A phenylalanine on a methionine-rich helical stretch is the landmark of this site on the target, a DUF4878 domain-containing protein from Flavobacterium. The design facing it is a 63-residue minibinder. All structures here, and all verdicts on whether binding rises, falls or holds, are computed rather than measured.

Target sequence: MKQLKLAALALVLSLSLSSCSGNGPEDTAKKFIEYTNQGKFSKAKELSTDKTAAMLGMAEGFAQGKMEEMKEKNKDVKVEITSSEVNEDKATVKFKLTGGENTSGSENQLNLVKVDGEWKVDMNKEGAR

Starting binder: DNEEYMEELYETLKELQEKMKKGISEEAKKRLASKLIRILKKNPNDYLVKFLVFIALSALYDQ

Predicted starting complex, target first:
Amino acid sequence: MKQLKLAALALVLSLSLSSCSGNGPEDTAKKFIEYTNQGKFSKAKELSTDKTAAMLGMAEGFAQGKMEEMKEKNKDVKVEITSSEVNEDKATVKFKLTGGENTSGSENQLNLVKVDGEWKVDMNKEGAR
Amino acid sequence: DNEEYMEELYETLKELQEKMKKGISEEAKKRLASKLIRILKKNPNDYLVKFLVFIALSALYDQ
Repeated sequence: MKQLKLAALALVLSLSLSSCSGNGPEDTAKKFIEYTNQGKFSKAKELSTDKTAAMLGMAEGFAQGKMEEMKEKNKDVKVEITSSEVNEDKATVKFKLTGGENTSGSENQLNLVKVDGEWKVDMNKEGAR
Repeated sequence: DNEEYMEELYETLKELQEKMKKGISEEAKKRLASKLIRILKKNPNDYLVKFLVFIALSALYDQ
């Protein structure tokens, strides 16, 4: 009985922790980049603010029929997070893309905002005005 | 204002979407491509901008 109760509690805690999509803005950023590289627009939208998701929806329409080509061109791309900065509900994640066509190792960034406890990809560069 | 490029990109993508439904003229393609390139040049390290602009340009020239 004691072992069964502990197993049930652990299962509930695991479900609660799993409902949090990763640990923070770096995890969200990495997943977003991987989803966009694979043409997985629906999953990328889940990691985005409403306005960003709307733009991804338009982009999905533009990319219709080309998603396999995107996956092939990006198959060897690797993401290396180089830094992140968090200021309250805003974050900037900097990273390099390597291994793919024309990825020269140039630094990239994503901006994120925390919405209802979850980090979402946002287009705003610096949040504080 | 840091929101200016986000609104410009959104409106440009929306115009592209609308014009592609009706058949897009060569003049409109050149104008929209110029807007997208300008936005990209203003935001050279922004992954989201690069991703969106790349797909939109591909649609303009890969019909």

That phenylalanine is target Phe62. The binder's first helix lies along it and target Met55, Met58 and Met123. Its third helix also meets Phe62 and runs across to target Phe32, Phe95 and Leu110. This design is the first reference, and each step starts from the best design so far.

Relative to the reference, Asn2→His, Met6→Ala, Glu7→Asp and Asn45→Lys strengthen the predicted association. Binder Ala6 still touches target Met123 but no longer reaches Lys51, while the shorter Asp7 preserves the salt bridge to that lysine. Binder Lys45 keeps the backbone hydrogen bond with target Gln109, and binder Met20 gains contact with target Phe62. No single replacement can take the credit, and all four enter the reference.

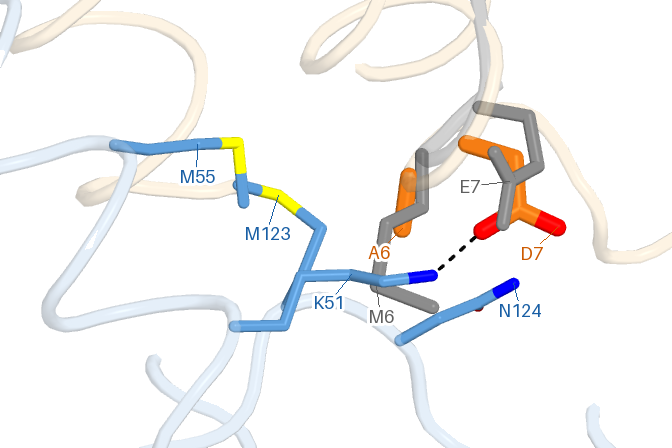
Met6→Ala and Glu7→Asp near target Lys51 and Met123, with old side chains gray, new ones orange and target residues blue. These views use one predicted model apiece and draw its polar contacts as dashes; a bond that most other predictions lack is treated as absent in the text.

Consider Glu3→Met, Tyr5→Leu, Leu48→Val and Phe51→Val. They leave predicted binding about the same and are not kept. Binder Val48 loses target Thr52, and binder Val51 gives up target Phe41 and Leu56 while retaining Thr36. Both positions appear to tolerate a smaller hydrophobic side chain.

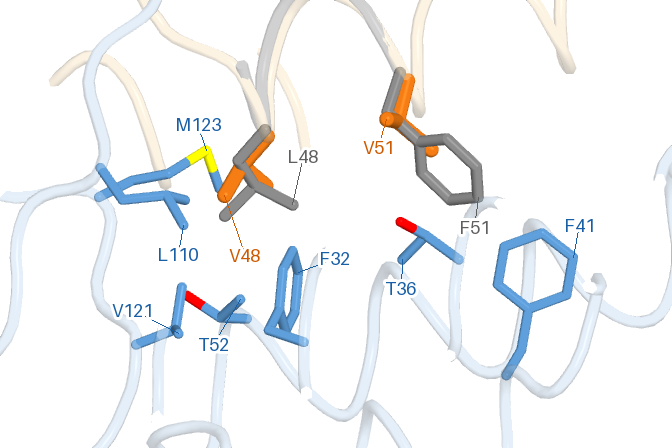
Leu48→Val and Phe51→Val among target Phe32, Thr36, Phe41 and Met123.

Ile55→Leu with Ala56→Glu makes the design a poorer predicted binder, so the reference stands. Binder positions 55 and 13 both lose contact with target Phe62, while the new glutamate lies against its ring. Looser packing or a charge beside a nonpolar surface could be responsible, and this step cannot separate them.

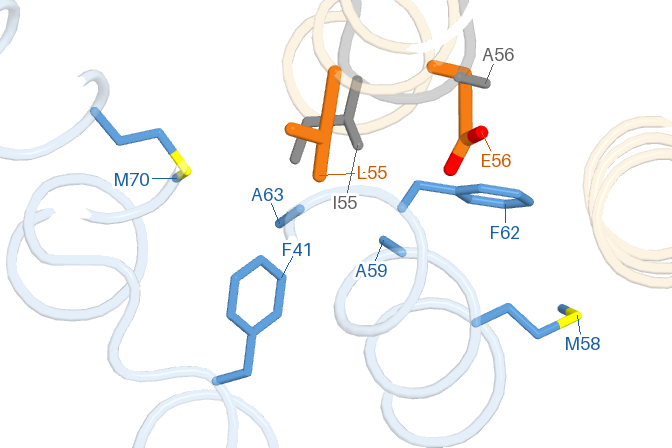
Ile55→Leu and Ala56→Glu beside target Phe41, Ala59, Phe62 and Ala63.

The short version for Leu48→Gly, Ser58→Lys, Ala59→Glu and Gln63→Phe: likely no change in modelled binding. Glycine surrenders the leucine's packing against target Phe32 and Thr52 and only grazes Met123. Binder Leu52 picks up that methionine, and binder Lys58 makes a backbone hydrogen bond to target Lys66, which may compensate. None of the four is carried forward.

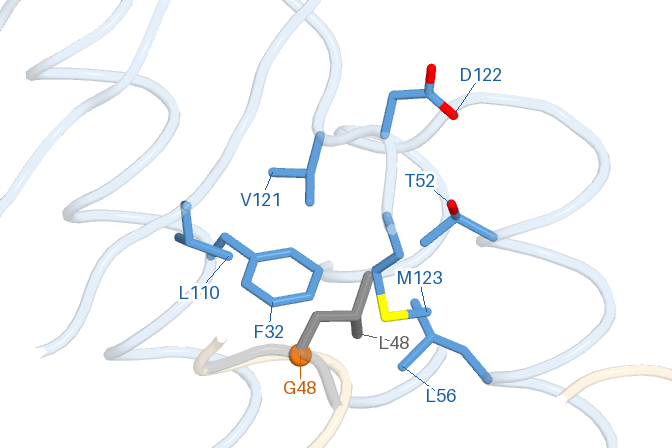
Leu48→Gly with target Phe32, Thr52, Leu110 and Met123.

Following Gln17→Leu, Asp46→Glu, Tyr47→Lys and Phe51→Lys, the complex shows severely impaired predicted binding, and the set is dropped. Binder Tyr47 sits among target Phe32, Ile33, Phe95, Leu97 and Leu110 and hydrogen-bonds to Thr36 and Asn37. Lysine keeps the backbone bond to target Gln109 but loses both of those polar contacts, along with Phe32 and Ile33. Binder Lys51 trades its packing for a hydrogen bond to target Asn37. Putting two charges where aromatic rings fit probably costs more than the new polar contacts return.

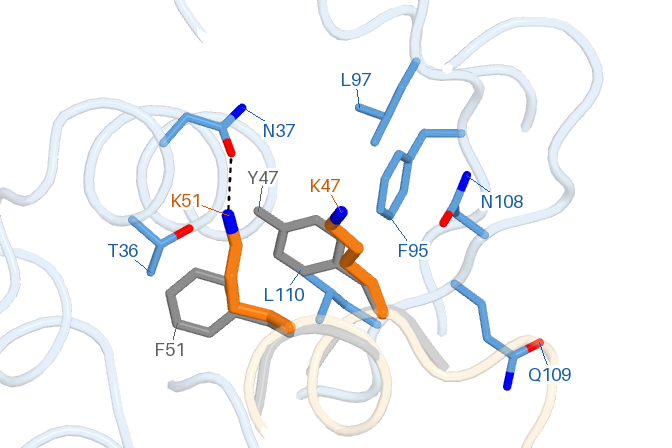
Tyr47→Lys and Phe51→Lys near target Thr36, Asn37, Phe95 and Leu110.

The outcome of Glu3→Asp, Leu13→Lys, Lys50→Arg and Gln63→Ile is a large loss of predicted binding, leaving the reference in place. Binder Leu13 spans target Met55, Met58 and Phe62, whereas lysine loses Met55 and brings a charge to this oily patch. That is the likeliest cause, since binder Arg50 keeps the hydrogen bond to target Asn108 and the other two positions hardly meet the target.

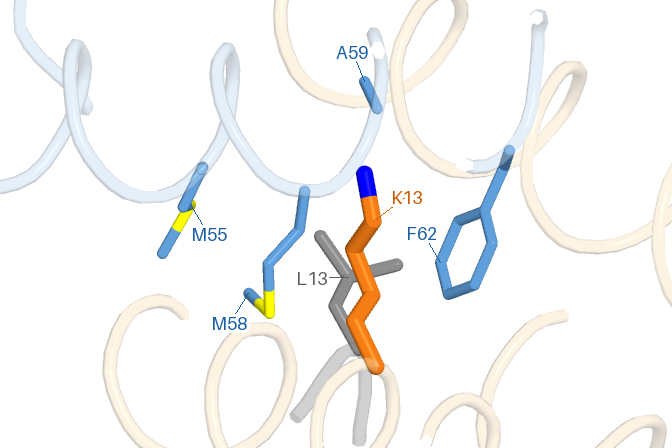
Leu13→Lys facing target Met55, Met58 and Phe62.

Against the reference, Glu3→Asn, Ala6→Phe, Gln17→Leu and Tyr47→Leu greatly weaken the computed association and are discarded. Binder Leu47 cannot form the tyrosine's hydrogen bonds to target Thr36 and Asn37, and it misses Phe32 and Leu97. Binder Phe6 adds packing, but neighbouring Asp7 loses its salt bridge to target Lys51. Either disturbance may contribute.

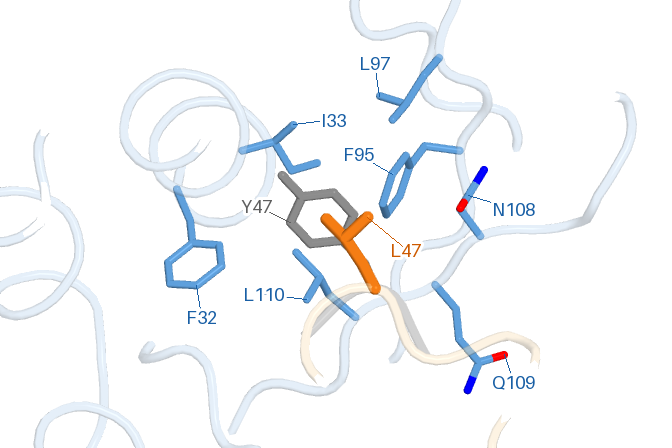
Tyr47→Leu among target Phe32, Ile33, Phe95, Leu97 and Leu110.

Take Tyr5→Val and Phe54→Lys. They make no appreciable difference to predicted binding, and the reference stays. Valine rests on target Met123 as the tyrosine does, suggesting that the ring is dispensable. Binder position 54 has no lasting target contact with either side chain.

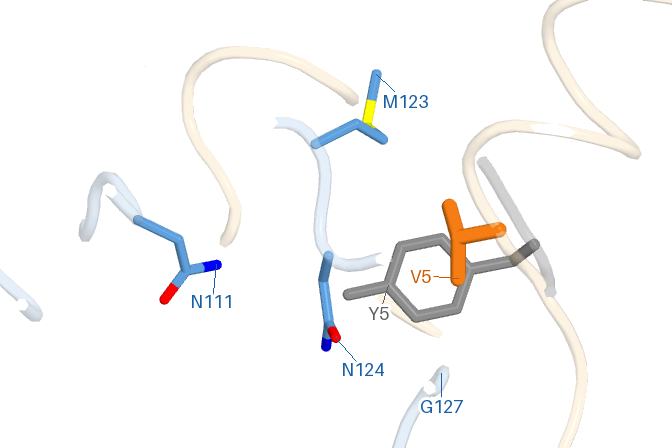
Tyr5→Val near target Met123 and Asn124.

Asp1→Ser with Phe54→Lys makes the design a better predicted binder, and both join the reference. Neither position holds a steady contact with the target before or after, so the contacts do not explain the gain. Lys54 also appears in the preceding neutral step, but with a different partner, which leaves the credit uncertain.

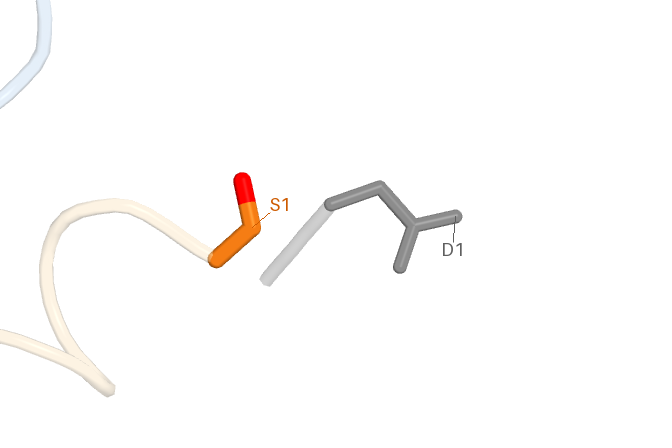
Asp1→Ser, with the old binder overlaid on the new pose and no target residue near enough to draw.

In brief, for Tyr5→Val and Glu18→Asp: binding is expected to stay about level. Valine again maintains contact with target Met123, and binder position 18 remains off the interface. Binder Lys14 gains contact with target Met58 without evident benefit. The pair is not kept.

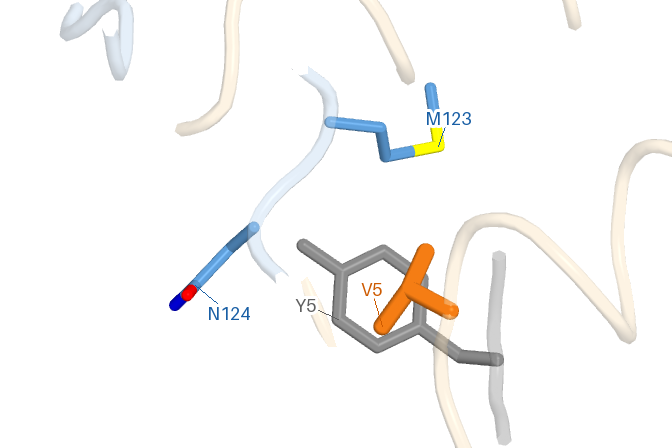
Tyr5→Val beside target Met123 and Asn124.

After Tyr47→Ile, Val49→Asp, Leu52→Phe and Ile55→Tyr, the complex shows impaired computed binding, and the reference is retained. Binder Ile47 lacks the hydrogen bonds to target Thr36 and Asn37 and the packing with Phe32 and Leu97. Binder Asp49 exchanges contact with target Met123 for a salt bridge to Lys125. The new aromatic rings reach other target residues, but apparently cannot make up for what is lost.

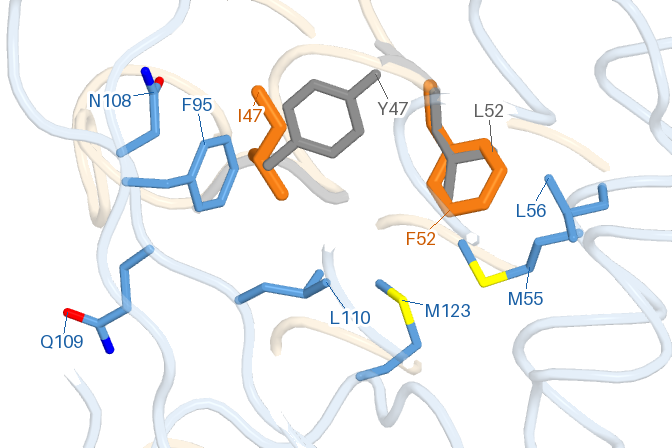
Tyr47→Ile and Leu52→Phe with target Met55, Leu56, Phe95 and Leu110.

The result of Tyr5→Arg, Leu13→Pro, Lys45→Ile and Leu48→Phe is a steep fall in predicted binding, and none is adopted. Proline loses all of the leucine's contacts with target Met55, Met58 and Phe62, and probably distorts the binder's first helix. Binder Arg5 leaves target Met123, and the salt bridges to target Lys51 and Glu107 disappear. Binder Phe48 packs more widely, though its own effect is hidden among these losses.

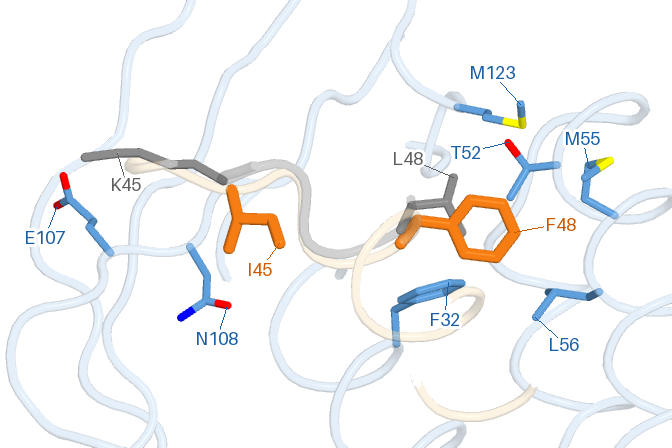
Leu48→Phe and Lys45→Ile near target Phe32, Thr52, Glu107 and Met123.

Compared with the reference, Gln17→Ile and Val49→His weaken the modelled association and are set aside. Binder position 17 still touches target Met58 and Phe62, and binder position 49 still touches target Met123. The contacts offer no clear explanation.

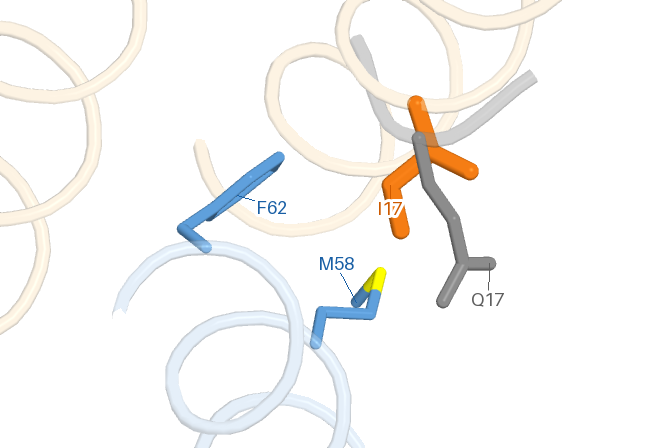
Gln17→Ile against target Met58 and Phe62.

Consider Tyr5→Phe, Asp7→Leu, Leu13→Val and Gln17→Arg. They hurt predicted binding and are not carried forward. Binder Leu7 cannot pair with target Lys51, and binder Phe5 shifts from target Met123 to Lys125. Binder Val13 and Arg17 keep their partners, yet the third helix loses some contact with target Phe62, Ala63 and Met123. The missing salt bridge and an altered fit are both plausible causes.

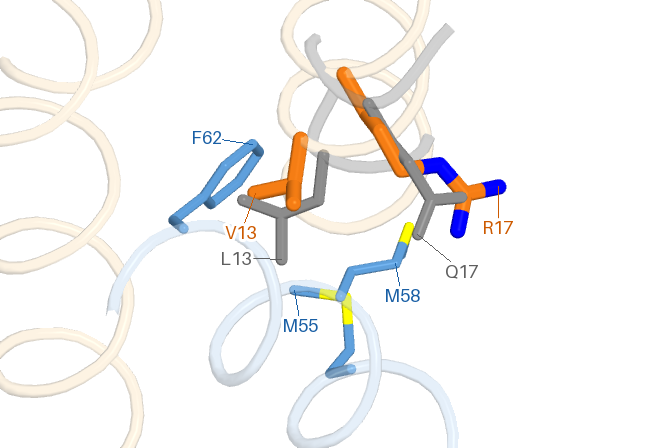
Leu13→Val and Gln17→Arg facing target Met55, Met58 and Phe62.

Lys14→Trp with Lys45→Tyr makes the design a roughly equivalent predicted binder, so the reference holds. Tryptophan settles on target Met58, which the lysine only brushes. Tyrosine forfeits the salt bridge to target Glu107 but still lies against it and keeps the backbone bond to Gln109. The effects may cancel, or both may be small.

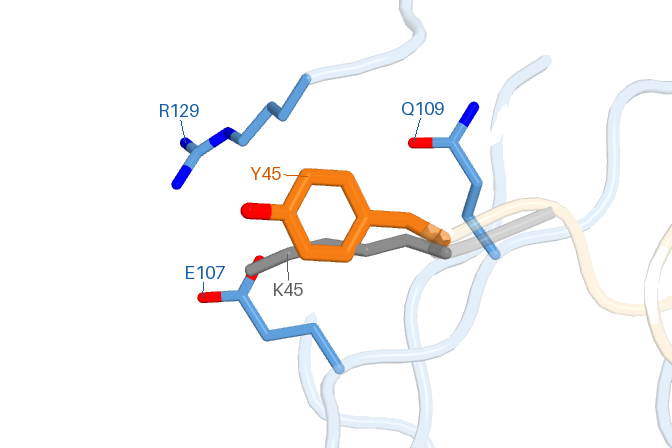
Lys45→Tyr near target Glu107, Gln109 and Arg129.

The short version for His2→Trp and Tyr47→Leu: likely worse binding in the prediction, and neither is kept. Binder Trp2 retains target Asn124 but loses Lys125. Binder Leu47 again lacks the hydrogen bonds to target Thr36 and Asn37 and the contacts with Phe32 and Leu97. Given the earlier steps at this position, removing the tyrosine is the more probable cause.

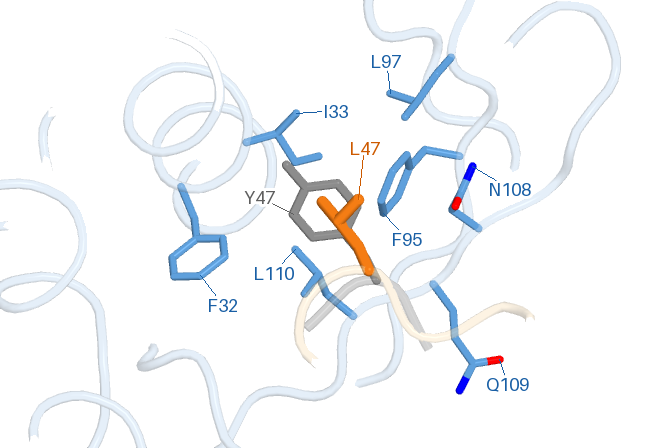
Tyr47→Leu with target Phe32, Ile33, Phe95, Leu97 and Leu110.

The best design overall carries Asp1→Ser, Asn2→His, Met6→Ala, Glu7→Asp, Asn45→Lys and Phe54→Lys. It is predicted to bind better than the start, and its interface is modelled with confidence.

Final binder: SHEEYADELYETLKELQEKMKKGISEEAKKRLASKLIRILKKNPKDYLVKFLVKIALSALYDQ

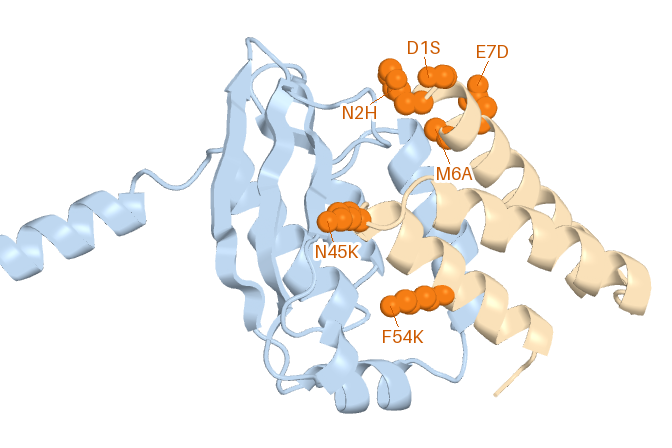
The whole final complex, with the target pale blue, the binder pale orange and side chains that differ from the start as orange spheres.

The predictions favor a tyrosine at binder position 47, combining hydrophobic packing with hydrogen bonds to target Thr36 and Asn37, and a leucine at position 13 against target Met55, Met58 and Phe62. Every step that replaces either fares worse, although none changes one alone. Weaker evidence supports keeping binder Gln17, Ile55 and a small, uncharged residue at 56 around target Phe62, binder Val49 against target Met123, and an acidic residue at binder position 7 opposite target Lys51.

There appears to be more freedom at binder positions 5, 48 and 51, which accept smaller nonpolar residues, and at 45, whose backbone bond to target Gln109 survives every side chain tried. The predictions argue against aliphatic or charged substitutes for binder Tyr47, proline within the first helix, and charges at binder positions 13, 51 and 56. They give no sign that extra bulk elsewhere makes up for losing the binder's Tyr47 or Leu13.